Target, a histidinol-phosphatase from Mycobacterium (possibly one domain of it): MTELGSASLSFSSLTGWAALGRRDRFLALTDAVWRVRAFGDFWSYCLVAEGAVDVAAEPEVSVWDLAALDILVREAGGTFTSLEGTPGPHGGSAVASNGVLHEGVLSRLSAE

Starting design, an 86-residue minibinder: SRERRIVARFINAGLKLVALIESKAEEKAKRDPEKASRIRRRARRLGRELRELRRNFEETGDYDEFRRDFIHVFGQLREFLRQLMQ

Computed backbone of the complex, before any changes:
Amino acid sequence: MTELGSASLSFSSLTGWAALGRRDRFLALTDAVWRVRAFGDFWSYCLVAEGAVDVAAEPEVSVWDLAALDILVREAGGTFTSLEGTPGPHGGSAVASNGVLHEGVLSRLSAE
Amino acid sequence: SRERRIVARFINAGLKLVALIESKAEEKAKRDPEKASRIRRRARRLGRELRELRRNFEETGDYDEFRRDFIHVFGQLREFLRQLMQ
Repeated sequence: MTELGSASLSFSSLTGWAALGRRDRFLALTDAVWRVRAFGDFWSYCLVAEGAVDVAAEPEVSVWDLAALDILVREAGGTFTSLEGTPGPHGGSAVASNGVLHEGVLSRLSAE
Repeated sequence: SRERRIVARFINAGLKLVALIESKAEEKAKRDPEKASRIRRRARRLGRELRELRRNFEETGDYDEFRRDFIHVFGQLREFLRQLMQ
């Protein structure tokens, strides 16, 4: 999957995005992708890991949940970072993808 | 097969999470050896369950059953790590 217009996106809820001041940015991402589902929780990352979903993102995640998600996505060959693009489990947020779309997703979700 | 590759990667991820839990439990053993011992036993049990899930998939070829069971086991490992660090 090489274009956001052909990608599928999974997320949990809008509340955390608003708390970070990124709700409008997140909604714009949902308009840019082909399909959106709110599978939520760790499920979204399982779906990315098996290739059923192209992008998953969460605005706030504990470091211990991040560690598990980071392991899952990277073992499947995907890319896992914070919203700021920091690799690994330490950035407080989660973005997972197939790699090709990752920078485009980060750019669209950036604050301000 | 594609499904076999996915299963192998999921199992590897699960076993790496078991190893992480055991490592963090060892750190906690200095302050709370009984909690550390309990968590290690639980993590080892789930590691054995992961290996059984792989064997069951190899016997049946049933990826939907594997995926469902793996999600539950991995979710339990996630919960143990969260509880350990509280």

The site was a largely helical surface. Target Phe42, Trp43, Cys46, Ala49, Ala68, Ile71 and Leu72 formed its nonpolar middle, with Trp64 toward one end and the acidic Glu50, Asp65 and Glu75 around the edges. The binder met it with helices 1 and 3. All structures and binding effects described here, however plausible, were computed and never measured.

Round 1 combined D64S, F70W and I71M, and the variant was predicted to bind better than the starting design. On helix 3, binder Phe70 had rested against target Leu72, and the larger Trp70 reached Phe42 as well. Binder Met71 kept the contacts of Ile71 with target Phe42 and Trp43 and added Cys46. Fuller coverage of this nonpolar patch probably helped, although no edit was isolated. Binder position 64 had no steady target contact before or after. All three edits were carried forward, making this variant the parent.

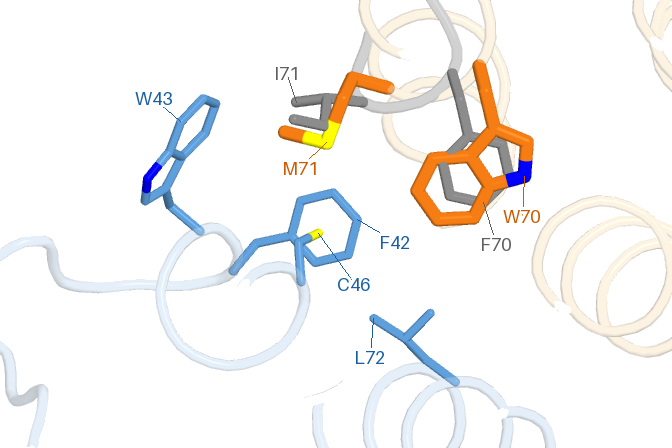
I71M and F70W beside target Phe42, Trp43, Cys46 and Leu72, with old side chains gray, new ones orange and target residues blue. These views use one predicted model apiece and draw its polar contacts as dashes; the text follows the consensus of the predictions, so the two can differ.

With F10S, R78K and M85F in round 2, the binder's hold was predicted to loosen sharply, and no reliable pose emerged. Binder Phe10 had packed against target Ala49, Glu50 and Leu72, a surface serine is too small to cover. Lysine kept the charge of binder Arg78 but lacked the broad guanidinium group that had paired with target Asp65. Binder Met85 had lain against target Trp64. Any of these edits could have been responsible.

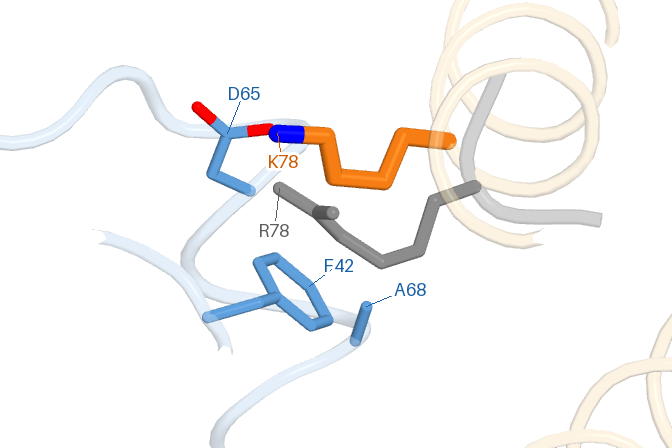
R78K with target Phe42, Asp65 and Ala68.

In round 3, N12H and R78L seemed, in the model, to diminish affinity. Binder Asn12 had only grazed target Glu75, whereas His12 packed and hydrogen-bonded there. Binder Leu78 still touched target Asp65 but gave up the salt bridge and the packing on Phe42 and Ala68, and binder Trp70 also lost Phe42. Putting a nonpolar group beside a carboxylate plausibly cost more than the histidine gained.

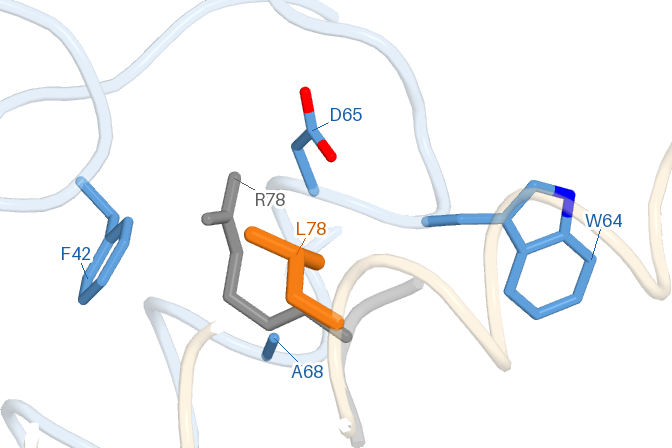
R78L with target Phe42, Trp64, Asp65 and Ala68.

With R2Q, F10Y and M71L in place, the round 4 binder fell far below the parent in predicted binding and had no dependable pose. Binder Arg2 had hydrogen-bonded to the backbone of target Glu50, which glutamine might not reach. Tyrosine added a hydroxyl where binder Phe10 met target Ala49 and Leu72, and branched leucine may not have followed binder Met71 to target Cys46. The edits looked conservative, but each altered an existing contact.

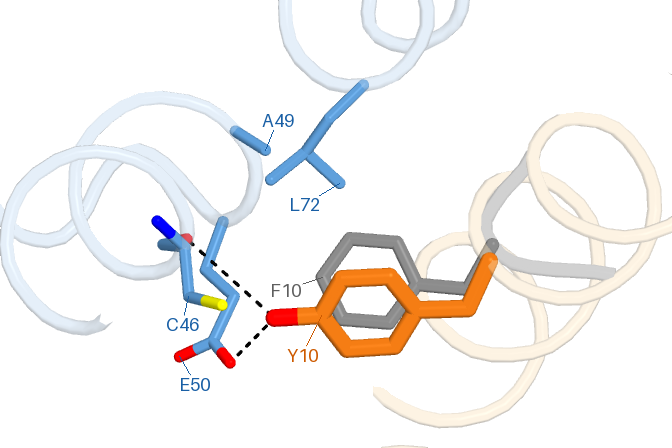
F10Y with target Cys46, Ala49, Glu50 and Leu72.

Round 5 introduced G47A and E59R, and predicted binding was essentially unchanged. Both binder positions lay on helix 2, with no steady target contact in either form, which probably explains why even a charge reversal mattered so little. Neither edit was kept.

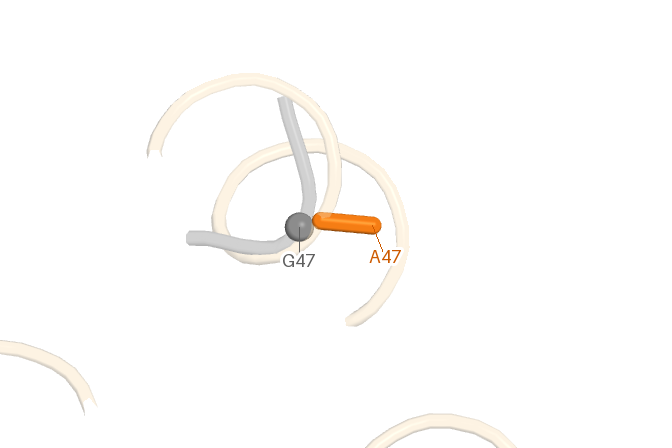
G47A, with no target residue near enough to draw.

Given M71E and F74A in round 6, the modelled grip weakened greatly, leaving no trustworthy pose. Glutamate placed a charge where binder Met71 had packed on target Phe42, Trp43 and Cys46. Alanine removed the ring of binder Phe74 from target Phe42, Ala68 and Leu72. A buried charge and a cavity were both likely liabilities in so nonpolar a patch.

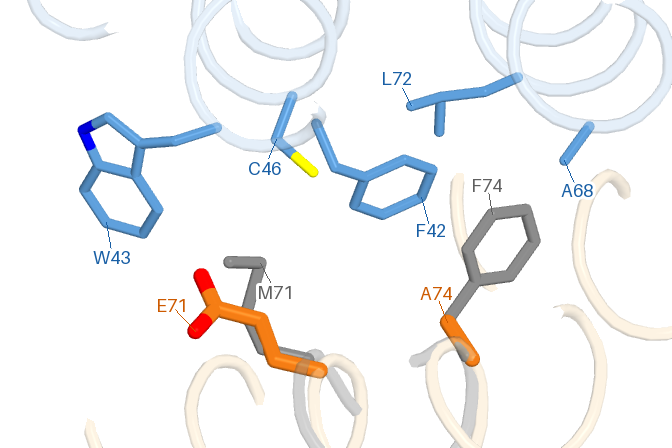
M71E and F74A with target Phe42, Trp43, Cys46, Ala68 and Leu72.

Round 7 paired Y63R with M85V, which appeared to cut predicted affinity severely. Binder Arg63 turned the tyrosine's hydrogen bond with target Glu50 into a salt bridge, and binder Val85 still packed on target Trp64. Binder Trp70 even gained target Cys46. However, binder Arg2 lost its backbone hydrogen bond to target Glu50, and binder Arg67 its packing there. The new arginine may have disturbed the groups already sharing that glutamate, though the shorter valine could also have contributed.

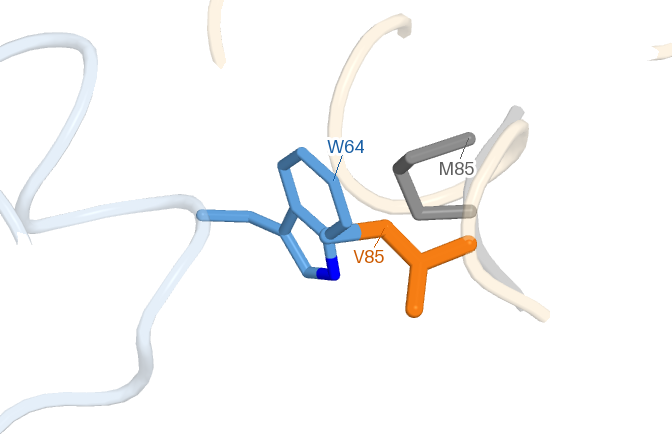
M85V with target Trp64.

Carrying A13Y and M85F, the round 8 binder was predicted to underperform the parent by a wide margin, and its placement was uncertain. Binder Ala13 had sat directly against target Leu72 and Glu75, probably leaving no room for a ring. Phenylalanine replaced the flexible binder Met85 beside target Trp64, and its share of the loss was unknown.

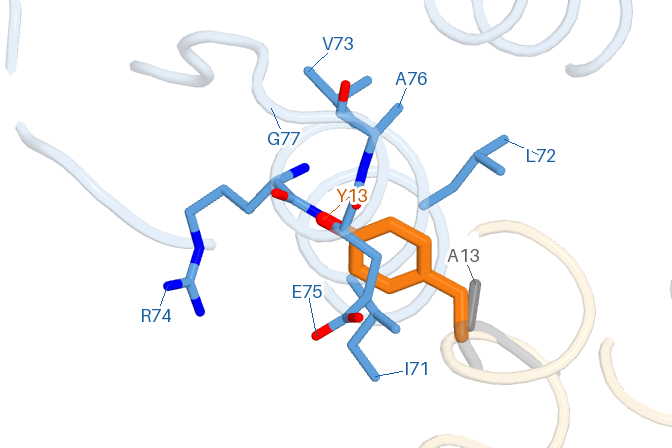
A13Y, laid onto the earlier design's pose, with target residues including Ile71, Leu72, Glu75 and Ala76.

The R2K and L17E variant of round 9 was badly impaired in predicted binding and yielded no credible pose. Binder Leu17 had packed on target Ala68, so glutamate brought a charge to a nonpolar spot on a site already edged with acids. Lysine may also have failed to reproduce the hydrogen bond from binder Arg2 to the target Glu50 backbone.

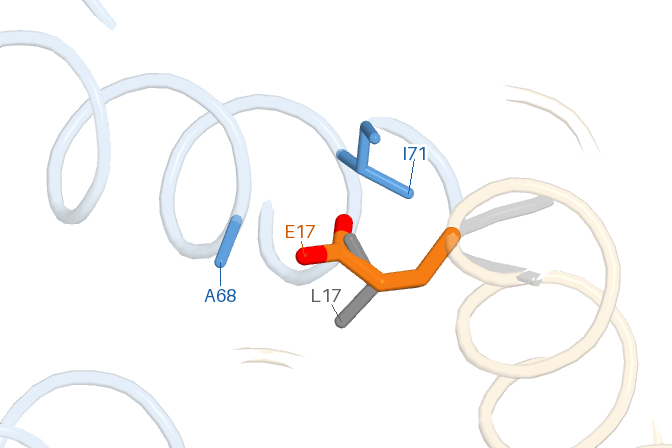
L17E with target Ala68 and Ile71.

Once Y63A and F74Q were present in round 10, the hold was expected to slacken drastically, and the model settled on no convincing pose. Alanine could not supply the hydrogen bond from binder Tyr63 to target Glu50. Glutamine retained more bulk than alanine had at binder position 74, but a polar amide was probably a poor substitute for a ring against target Phe42, Ala68 and Leu72.

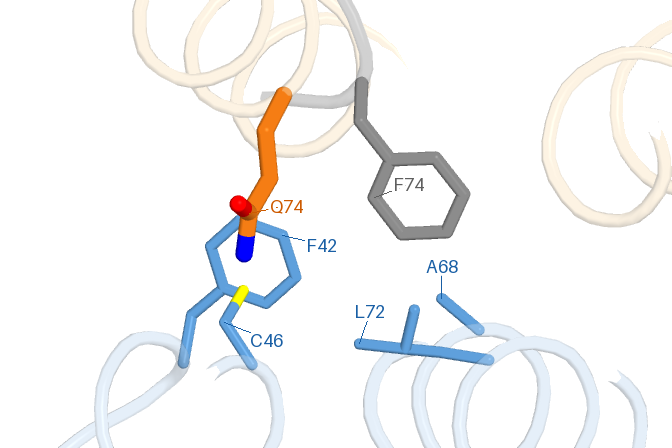
F74Q, laid onto the earlier design's pose, with target Phe42, Cys46, Ala68 and Leu72.

Round 11 tried A13Y with M71Y, and computed affinity dropped steeply, again without a reliable pose. This repeat with a different partner edit strengthened the suspicion that binder position 13 had to stay small against target Leu72 and Glu75. It did not settle the matter, since a rigid tyrosine might also fit badly where binder Met71 lay against target Phe42, Trp43 and Cys46.

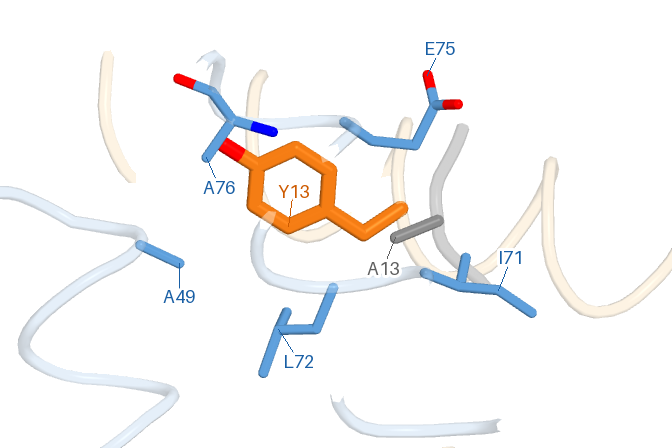
A13Y with target Ala49, Ile71, Leu72, Glu75 and Ala76.

With R9K and E26A, the round 12 binder was predicted to outperform the parent. Like the arginine before it, binder Lys9 packed on target Ala76 and hydrogen-bonded to its backbone. Binder position 26 made no steady target contact either way. Elsewhere, binder Trp70 gained target Cys46, but that had also happened in round 7, so the contacts did not clearly explain the improvement. Both edits passed into the new parent.

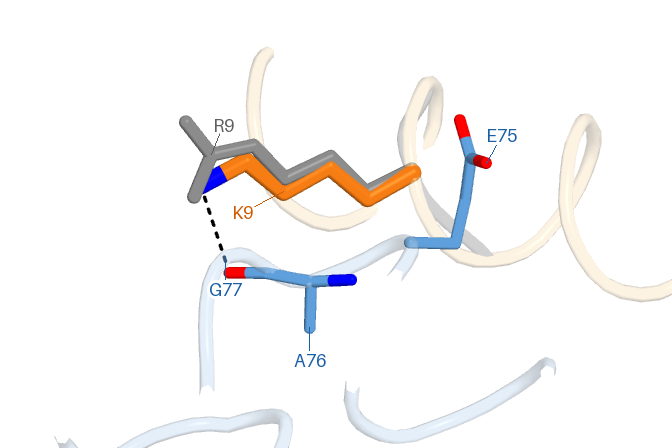
R9K with target Glu75, Ala76 and Gly77.

Round 13 brought R5M and L53I, and in predicted binding the variant was about level with the parent. Neither binder position, on helix 1 and helix 2 respectively, held a steady target contact before or after, consistent with so little change. The parent stayed as it was.

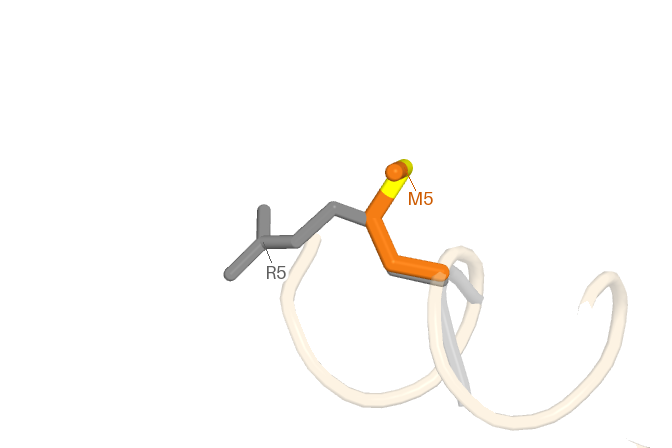
R5M, with no target residue near enough to draw.

With F10L and R78Y in round 14, the predicted hold became far looser. Binder Leu10 only brushed target Ala49 and Leu72, where phenylalanine had packed. Binder Tyr78 lay against target Phe42, Asp65, Ala68 and Leu69, but offered Asp65 a neutral hydrogen bond in place of a salt bridge. Binder Lys9 also lost its hydrogen bond to target Ala76, and binder Met71 lost target Phe42. The tyrosine's broader contact apparently could not offset these losses.

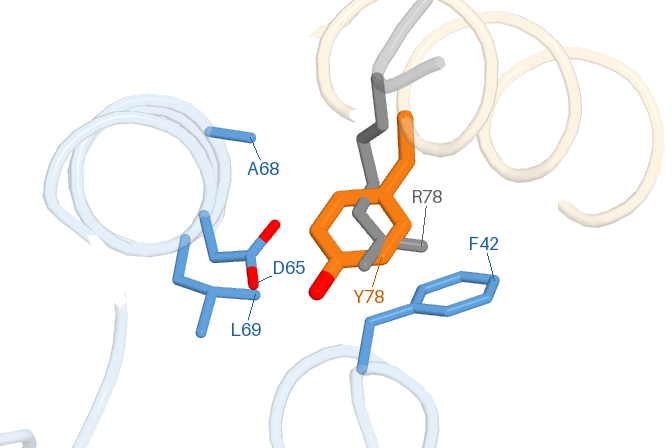
R78Y with target Phe42, Asp65, Ala68 and Leu69.

In round 15, A8S and R42E seemed to enhance predicted affinity. Neither binder position had a steady target contact before or after. Elsewhere, binder Leu20, Arg82 and Met85 gained packing on target Ile71, Trp64 and Val63 respectively, while binder Lys24 left Trp64. A subtle reseating of the helices was possible, but the contacts did not show how these edits would cause it. The variant became the parent.

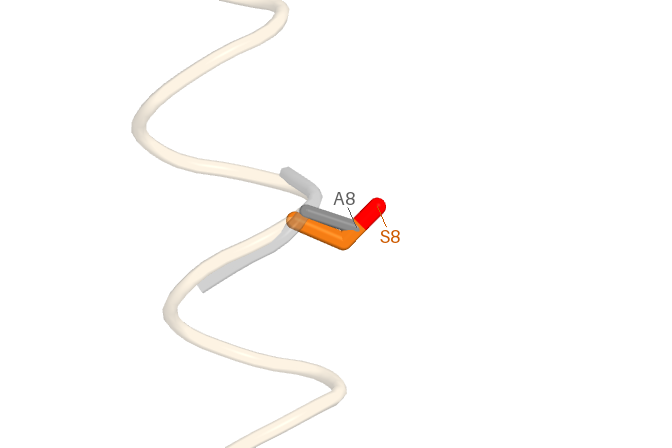
A8S, with no target residue near enough to draw.

Bearing L20F, Y63F and L81N, the round 16 binder trailed the parent by far in predicted binding. Binder Phe20 kept target Ile71 and added Ala67. Without the hydroxyl, however, binder Phe63 hardly met target Glu50, and binder Arg67 lost its packing there. Binder Asn81 traded leucine's packing on target Trp64 for a backbone hydrogen bond, and binder Gln86 also lost that tryptophan. Weakening both ends of the site probably outweighed the added packing.

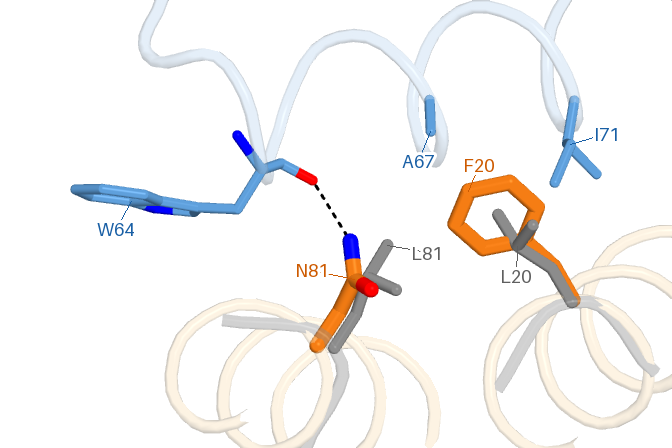
L20F and L81N with target Trp64, Ala67 and Ile71.

Round 17 combined K9W, Y63K and R67W, and the variant's modelled binding was heavily impaired. Binder Trp9 still packed on target Ala76 but lost the backbone hydrogen bond. Binder Lys63 and Trp67 made no steady target contact, so target Glu50 lost both the tyrosine's hydrogen bond and the arginine's salt bridge. Packing also shifted around target Cys46, but abandoning the glutamate was the likelier cause.

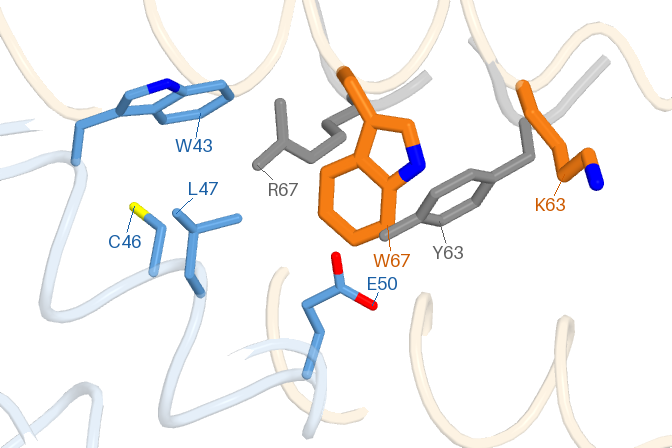
R67W and Y63K with target Trp43, Cys46, Leu47 and Glu50.

With K9Y, K16R and R78W in round 18, the hold was predicted to weaken sharply, and no pose was dependable. Tyrosine removed the amine of binder Lys9 near the target Ala76 backbone. Arginine could in principle have kept the salt bridge from binder Lys16 to target Glu75, whereas tryptophan could not replace the one from binder Arg78 to target Asp65. That loss fitted earlier results, though it was not isolated.

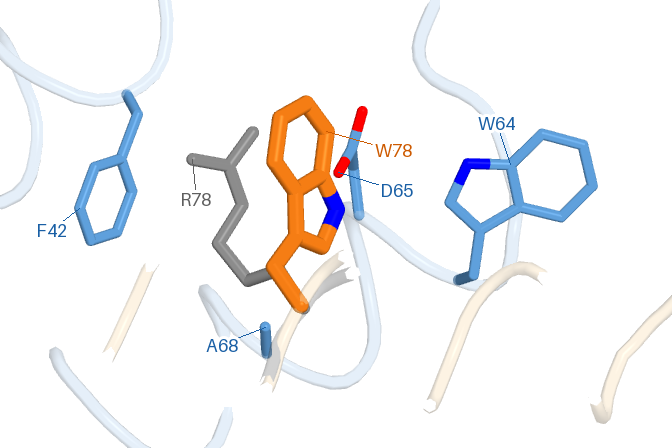
R78W, laid onto the earlier design's pose, with target Phe42, Trp64, Asp65 and Ala68.

The best design was the round 15 variant, carrying A8S, R9K, E26A, R42E, D64S, F70W and I71M. It was predicted to bind far better than the start, with a confidently modelled interface.

Final design: SRERRIVSKFINAGLKLVALIESKAAEKAKRDPEKASRIRREARRLGRELRELRRNFEETGDYSEFRRDWMHVFGQLREFLRQLMQ

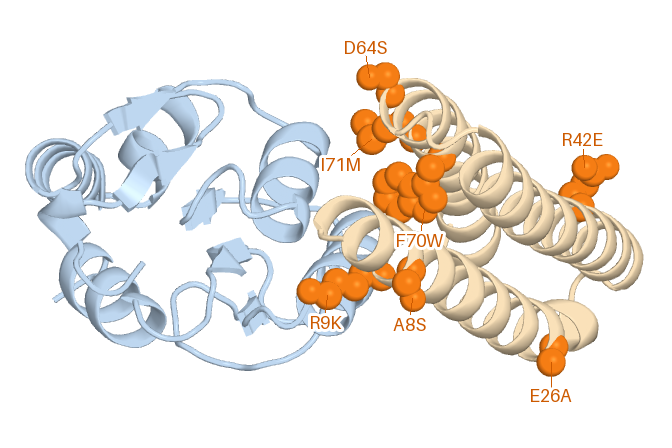
The whole final complex, with the target pale blue, the binder pale orange and side chains that differ from the start as orange spheres.

For this target, the predictions favored a well-fitted nonpolar center. Binder Trp70, Met71 and Phe74 together covered target Phe42, Trp43, Cys46, Ala68 and Leu72, while binder Phe10 covered target Ala49 and Leu72. A small residue suited binder position 13, leucine suited positions 17 and 20, and binder Leu81 and Met85 supplied packing on target Trp64.

Around that center, the predictions favored specific polar partners: binder Arg2, Tyr63 and Arg67 for target Glu50, binder Arg78 for target Asp65, binder Asn12 and Lys16 for target Glu75, and binder Lys9 for the target Ala76 backbone. They disfavored charged, polar or undersized residues in the center, rings at binder positions 9 and 13, and every tested replacement of binder Phe10, Tyr63 or Arg78, even similar ones. Because edits always came in groups, these preferences remained inferences about individual positions.